# A nanobody against a protein adenylyltransferase

Target, a protein adenylyltransferase: MEDLKKIIVPVLRRYGVRRAAVFGSFARGEAREDSDLDIIVEFEEGRSLLDLAGLKVELEDVLGRRVDVVTYGSLHPLLRERVLKEEKRIL

Starting nanobody, with both chains numbered sequentially: EVQLVESGGGLVQPGGSLRLSCAASGSTSSIYDSAWYRQAPGKGRELVAGITDDGTKRYADSVKGRFTISRDNAKNTLYLQMNSLRPEDTAVYYCAFMFYDYRGGGGRVYWGQGTLVTVSS

Backbone model:
């Protein structure tokens, strides 16, 4: 987790992310070598889908694995409770 | 489902021009952002130019003043006019369309297969 944060947090800051957490298999300690990294973020105001796509691309390039990036504001209500319960803050 | 097809790549001499096109087909949301990315051998993908749903354009510093992004909403086609090409512009160019994902809580990105641009004398 701390090594992961060292790689991820600088990228998040460059893309204007003000809050972020890991969820899914990485948050539960169940990640495998082929597991996707699930990240939930909150952008500063004025960011767009371009920033979301750019963040995903750069994270995948530096980590060498698939990364799913979602936002707190667009999270479906049925998923919100589970994600917020299991998330581990990284920013 | 959205399918994207790029065209217009090729071999060109330094100082030359190319125009890339990206035609989108399939079912699309009415709200989307779109962009051109490129990937040179041994490097990660980088944003070249983007255009938001409201028409705001962004460019990488390395291409400002030389490249122009545009969109024809009636044809669902994204364009990139590339002028004053340099050898460092050599890369595979990918178009991307970005939509909100109602169920996933984030954005969905669709990519084309890429079109090769080679700038060499």
């Amino acid at each position: 987790m701390e090594d992961l944060k060292k790689i991820i947090v600088p990228v998040l800051r460059r893309y204007g992310v003000r809050r972020a957490a890991v969820f899914g298999s990485f948050a539960r300690g169940e990640a495998r070598e082929d597991s996707d990294l699930d990240i939930i973020v909150e952008f500063e105001e004025g960011r767009s889908l371009l920033d979301l796509a750019g963040l995903k691309v750069e994270l995948e390039d530096v980590l060498g694995r698939r990364v799913d990036v979602v936002t707190y504001g667009s999270l479906h209500p049925l998923l919100r409770e589970r994600v917020l319960k299991e998330e581990k803050r990284i920013l | 489902e959205v399918q994207l097809v790029e065209s217009g790549g090729g071999l060109v001499q330094p100082g030359g021009s190319l125009r890339l096109s990206c035609a989108a087909s399939g079912s699309t949301s009415s709200i989307y952002d779109s962009a051109w990315y490129r990937q040179a051998p041994g490097k990660g993908r980088e944003l070249v130019a983007g255009i938001t749903d409201d028409g705001t354009k962004r460019y990488a510093d390395s291409v400002k003043g030389r490249f122009t992004i545009s969109r024809d909403n009636a044809k669902n086609t994204l364009y990139l006019q590339m002028n004053s090409l340099r050898p460092e512009d050599t890369a595979v160019y990918y178009c991307a369309f970005m939509f909100y994902d109602y169920r996933g809580g984030g954005g969905r990105v669709y990519w084309g297969q890429g079109t090769l641009v080679t700038v060499s004398s």

All structures and changes in binding described here were computed, not measured.

## CDR3 and its neighbours

The first mutant combined p.Thr52Ser, p.Gly106Arg and p.Val109Asp. Binder Thr52 rested on target Leu50, Gly106 skimmed the target around Val69 to Thr71, and Val109 lay against target Ala53. The modelled interface deteriorated severely, leaving no reliable pose. A carboxylate beside nonpolar Ala53 may have been costly, though no mutation was isolated.

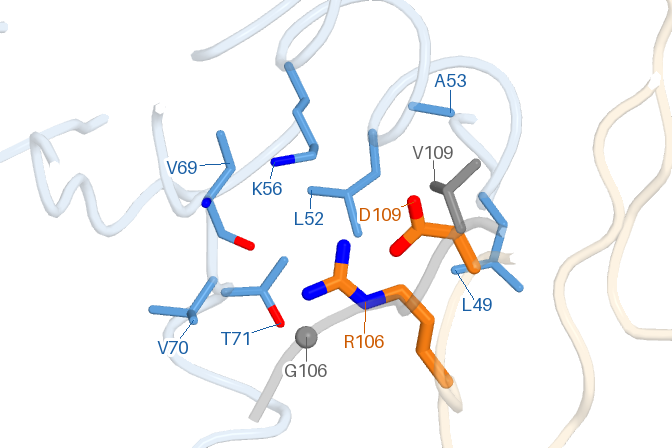
Binder p.Gly106Arg and p.Val109Asp overlaid on the earlier pose near target Ala53 and Val69, with old side chains gray, new ones orange and target residues blue. Dashes in these pictures mark polar contacts in a single prediction; only those that persist from model to model count as bonds in the text.

Next, p.Val109Ile alone altered the side chain facing target Ala53. It was predicted to improve binding and became the incumbent. Ile109 kept Ala53 and reached target Lys56, while framework Tyr37 settled against target Val57. The extra carbon probably covered more of the helix.

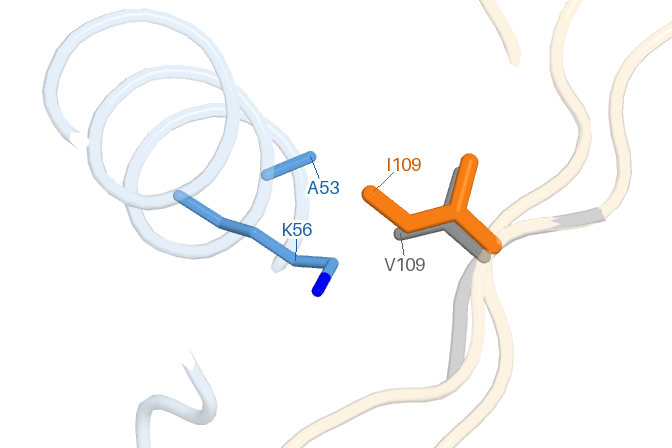
Binder p.Val109Ile with target Ala53 and Lys56.

Mutations p.Tyr100Arg, p.Arg103Lys and p.Gly105Asp replaced residues that respectively leaned on target Leu49, grazed His76, and brushed Val70 and Ser74. Together they were predicted to impair binding. Arg100 still met Leu49, Lys103 made no lasting contact, and Asp105 lay against target Gly73 and Ser74, its backbone hydrogen-bonding to Thr71. Binder Tyr37 gained a hydrogen bond to target Gly54's backbone. Perhaps these gains could not pay for desolvating the new charges.

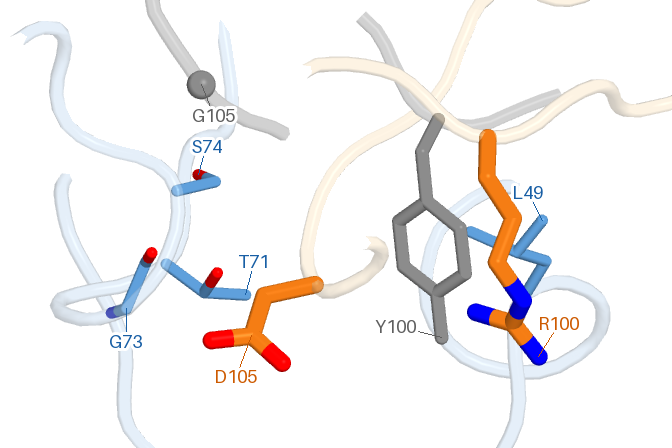
Binder p.Gly105Asp and p.Tyr100Arg near target Leu49, Thr71 and Ser74, with the old binder overlaid on the new pose.

## Around target Leu49 and Leu50

In the mutant carrying p.Ser34Arg and p.Arg58Tyr, both sites adjoined target Leu50: Ser34 marginally, Arg58 closely, while also hydrogen-bonding to target Ser48 and pairing with Asp51. The modelled interface deteriorated drastically, and placement became uncertain. Tyrosine cannot form that salt bridge, and Arg34 may have crowded Leu50.

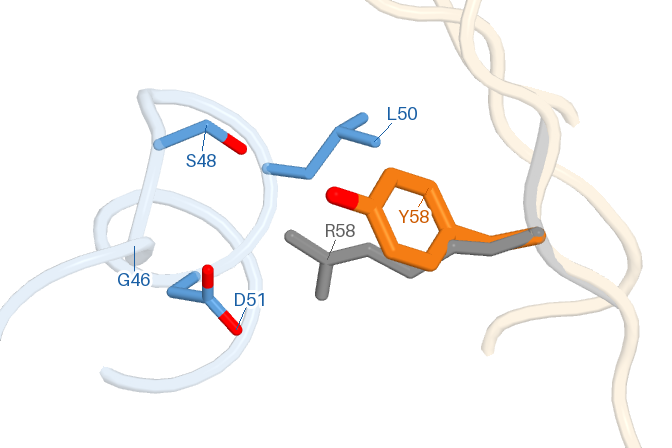
Binder p.Arg58Tyr overlaid on the earlier pose beside target Ser48, Leu50 and Asp51.

Another mutant brought together p.Tyr100Met, p.Tyr102Leu and p.Gly105Glu. Tyr100 contacted target Leu49, while Tyr102 lay faintly against His76 and Gly105 against Val70 and Ser74. A large impairment of binding was predicted. Met100 only grazed Leu49 and Ser74, Leu102 had no persistent partner, and Glu105 scarcely reached Ser74. Looser CDR3 packing seemed to outweigh a new hydrogen bond from binder Tyr37 to target Gly54's backbone.

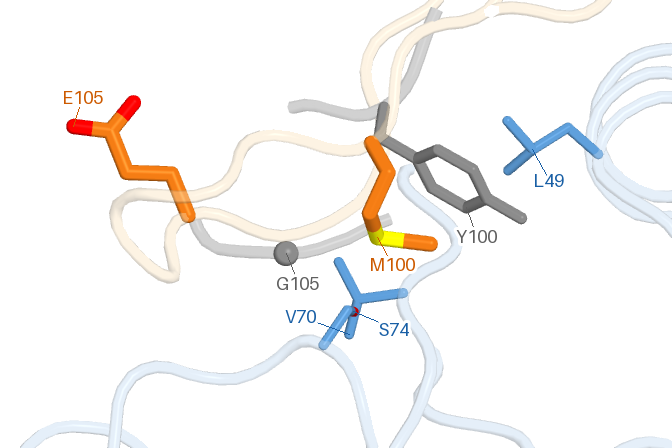
Binder p.Gly105Glu and p.Tyr100Met with target Leu49, Val70 and Ser74.

Then came p.Asp33Ile, p.Gly50Ser and p.Gly107Thr. Binder Asp33 nestled against target Leu49 and Leu50, hydrogen-bonding to their backbone and to Ser48. Binder Gly50 brushed Leu50, and Gly107 skirted target Leu49, Leu52 and Val69. The modelled interface deteriorated sharply, with no dependable arrangement. An isoleucine side chain cannot accept hydrogen bonds, making position 33 a plausible cause.

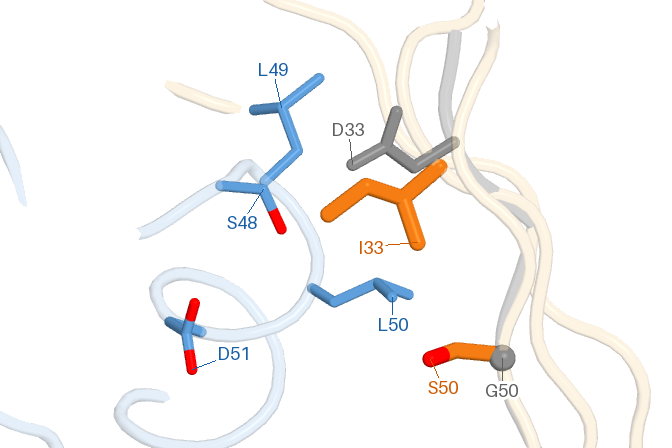
Binder p.Asp33Ile and p.Gly50Ser overlaid on the earlier pose near target Ser48 to Asp51.

The pair p.Asp33Glu and p.Arg103Phe altered the same hydrogen-bonding aspartate and the arginine grazing target His76. This was predicted to impair binding greatly, and no convincing pose emerged. Glutamate kept the charge, so reach may matter at position 33, although Phe103 could have contributed.

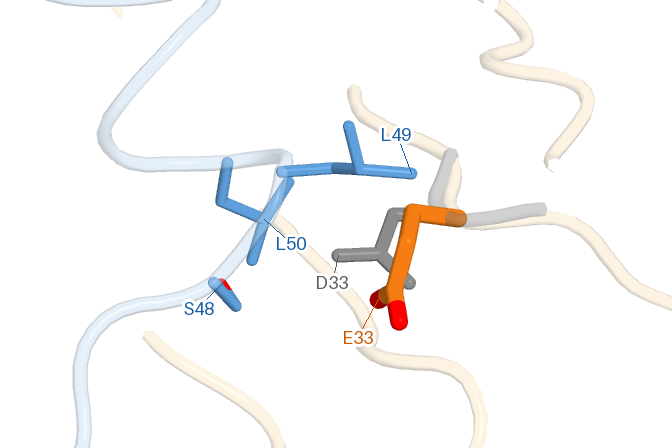
Binder p.Asp33Glu overlaid on the earlier pose at target Ser48, Leu49 and Leu50.

## The target strand and the leucine patch

With p.Tyr100Leu and p.Gly106Lys, the mutations fell on the tyrosine against target Leu49 and a glycine loosely facing target Leu52, Val69, Val70 and Ser74. The modelled interface improved, and both were carried forward. Leu100 retained Leu49, Lys106 formed a salt bridge with target Asp68, and binder Gly107 made a backbone-to-backbone hydrogen bond with Val69. Attachment to this strand probably helped, though Leu100's share was unresolved.

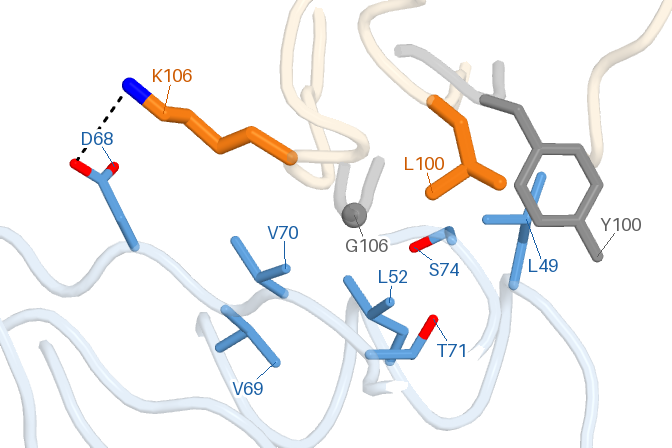
Binder p.Gly106Lys and p.Tyr100Leu with target Leu49, Asp68 and Val69.

Mutations p.Ser34Arg, p.Gly50Lys and p.Phe99His involved light contacts, the first two with target Leu50 and the third with Leu49. Predicted binding was heavily impaired, without a trustworthy pose. Long cationic side chains may not have fitted beside Leu50, and Arg34 had appeared in a similar failure before.

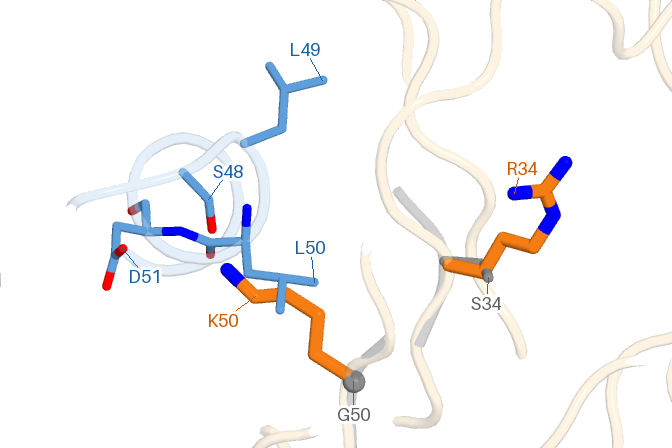
Binder p.Gly50Lys and p.Ser34Arg overlaid on the earlier pose around target Leu49 and Leu50.

Two aromatics entered through p.Ile51Phe and p.Gly105Tyr. Binder Ile51 hardly met target Leu50, while Gly105's backbone hydrogen-bonded to target Ser74. The modelled interface deteriorated badly, and the binder's position was unresolved. Either ring could have distorted its loop, but every Gly105 replacement had accompanied a setback, suggesting a need for glycine's flexibility.

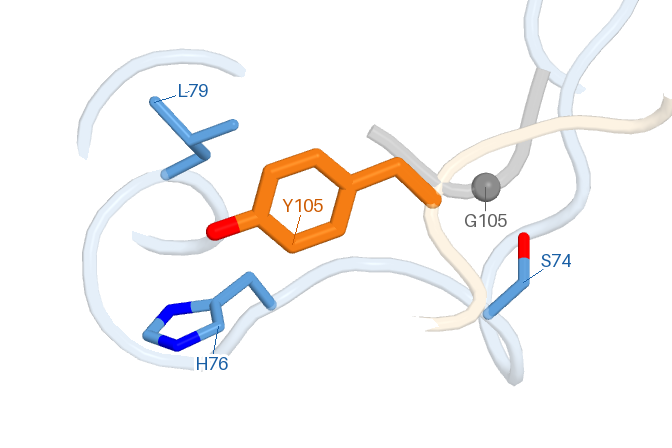
Binder p.Gly105Tyr near target Ser74, His76 and Leu79.

On its own, p.Gly107Leu replaced the glycine whose backbone paired with target Val69. Predicted binding was essentially unchanged, so the incumbent stayed. Leu107 lay against target Leu52, Ala53 and Lys56, but the hydrogen bond was no longer seen, suggesting an even trade.

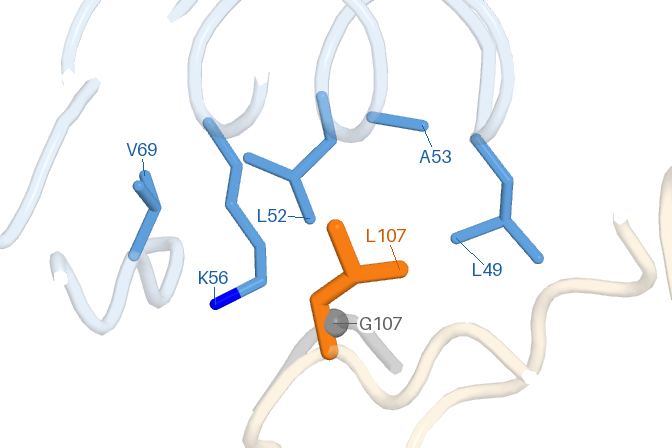
Binder p.Gly107Leu with target Leu52, Ala53, Lys56 and Val69.

## The rim of the interface

Mutations p.Asp53Ser and p.Arg108Thr removed charges from binder residues with no stable target contact. The modelled interface held steady, and the incumbent was retained. Neither replacement found a partner, presumably because both faced away from the target.

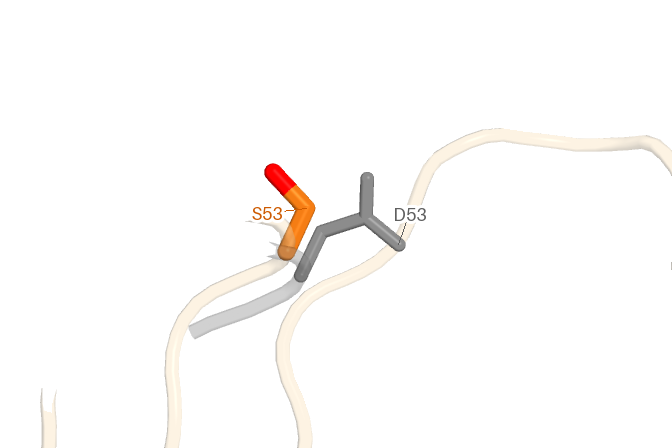
Binder p.Asp53Ser, with no target residue near enough to draw.

The single mutation p.Gly104Pro changed a residue skimming target Val70, Ser74 and Leu79. It was predicted to impair binding. Pro104 did press against Leu79, but its ring probably restricted the loop's backbone unfavourably.

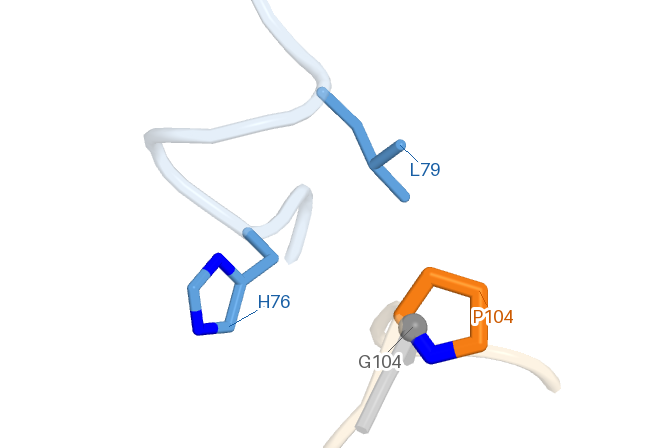
Binder p.Gly104Pro with target His76 and Leu79.

## Across the leucine-bearing helix

A further mutant joined p.Asp33Trp, p.Ile51Phe and p.Phe99Glu. Asp33 bonded to the backbone of target Leu49 and Leu50, binder Ile51 grazed Leu50, and Phe99 grazed Leu49. The modelled interface deteriorated steeply, yielding no credible pose. Tryptophan could hardly mimic a compact carboxylate, and Glu99 put a charge in place of a hydrophobic ring.

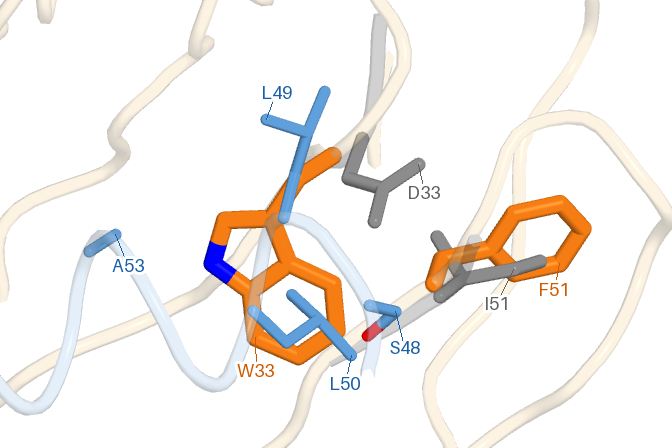
Binder p.Asp33Trp and p.Ile51Phe overlaid on the earlier pose near target Leu49 and Leu50.

The combination p.Ser34Ala, p.Arg58Pro and p.Arg103Asp changed the serine near target Leu50, the arginine bridging to Asp51 and the arginine near His76. It was predicted to impair binding severely. Ala34 and Asp103 kept their slight contacts, and Pro58 still met Leu50, but the salt bridge was gone. That loss, perhaps with backbone strain from proline, was the likeliest explanation.

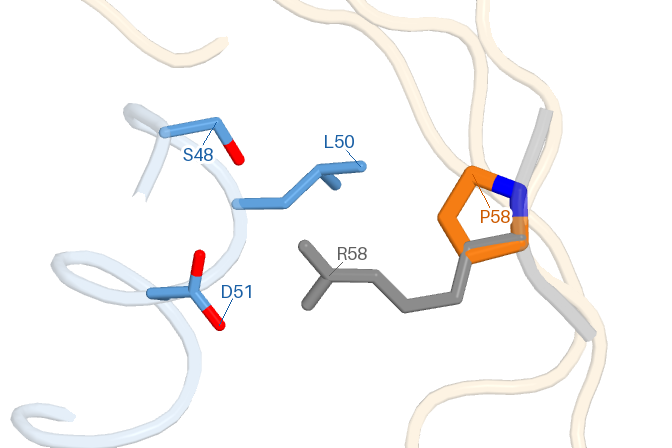
Binder p.Arg58Pro with target Ser48, Leu50 and Asp51.

Mutations p.Asp33His, p.Phe99Met and p.Arg103Met replaced the backbone-binding aspartate and the light contacts with target Leu49 and His76. The modelled interface deteriorated markedly, with no settled pose. All mutants lacking Asp33 had ended this way, implicating its hydrogen bonds, though each carried other mutations.

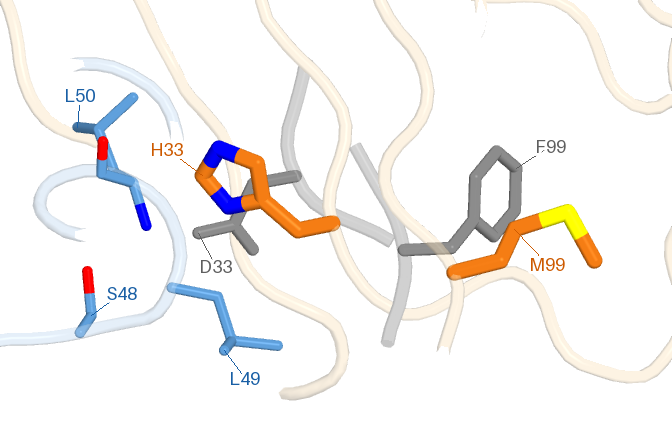
Binder p.Asp33His and p.Phe99Met beside target Ser48, Leu49 and Leu50.

Another mutant combined p.Met98Ile, p.Leu100Ile and p.Gly104Tyr. Met98 covered target Leu49, Leu50 and Ala53, Leu100 rested on Leu49, and Gly104 brushed Val70, Ser74 and Leu79. Binding was predicted to improve, making this the incumbent. Ile98 retained Leu49 and Ala53, Ile100 retained Leu49, and Tyr104 merely grazed Leu79. These contacts did not explain the gain, though beta-branched residues may have steadied CDR3.

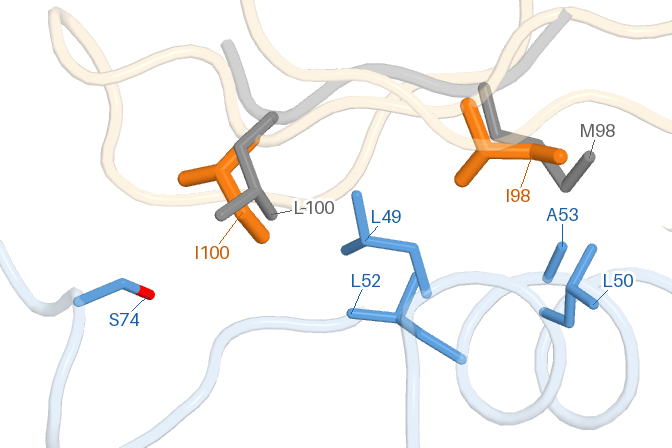
Binder p.Met98Ile and p.Leu100Ile with target Leu49, Leu50 and Ala53.

## What this target wants

The best design carried p.Met98Ile, p.Tyr100Ile, p.Gly104Tyr, p.Gly106Lys and p.Val109Ile. Its interface was modelled confidently, and its predicted binding was far better than the starting nanobody's.

Final sequence: EVQLVESGGGLVQPGGSLRLSCAASGSTSSIYDSAWYRQAPGKGRELVAGITDDGTKRYADSVKGRFTISRDNAKNTLYLQMNSLRPEDTAVYYCAFIFIDYRYGKGRIYWGQGTLVTVSS

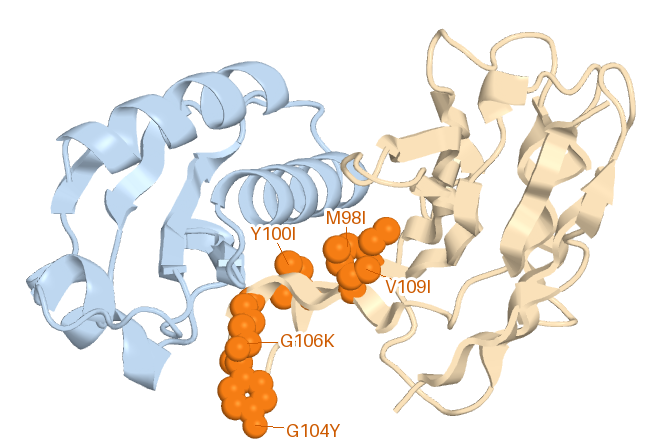
The final complex, with the target pale blue, the binder pale orange and side chains differing from the start as orange spheres.

The predictions favoured hydrophobic cover for the target helix: binder Ile98 and Ile100 on Leu49, Thr52 on Leu50, Ile98 and Ile109 on Ala53, and framework Tyr37 and Trp111 on Val57. Only Ile109 was shown to help in isolation.

Around that patch, they favoured binder Asp33 against the Leu49 and Leu50 backbone, and cations facing target acids: Arg58 for Asp51, Lys106 for Asp68, and the never-mutated Arg45 for Glu60 and Asp61. Binder Gly105 and Gly107 supplied backbone hydrogen bonds to target Ser74 and Val69, although leucine served about equally at 107.

They argued against proline at binder position 104 and, on evidence from combined mutations only, against replacing Asp33, Arg58 or Gly105, placing long cations at 34 or 50, or introducing acids at 99 or 109.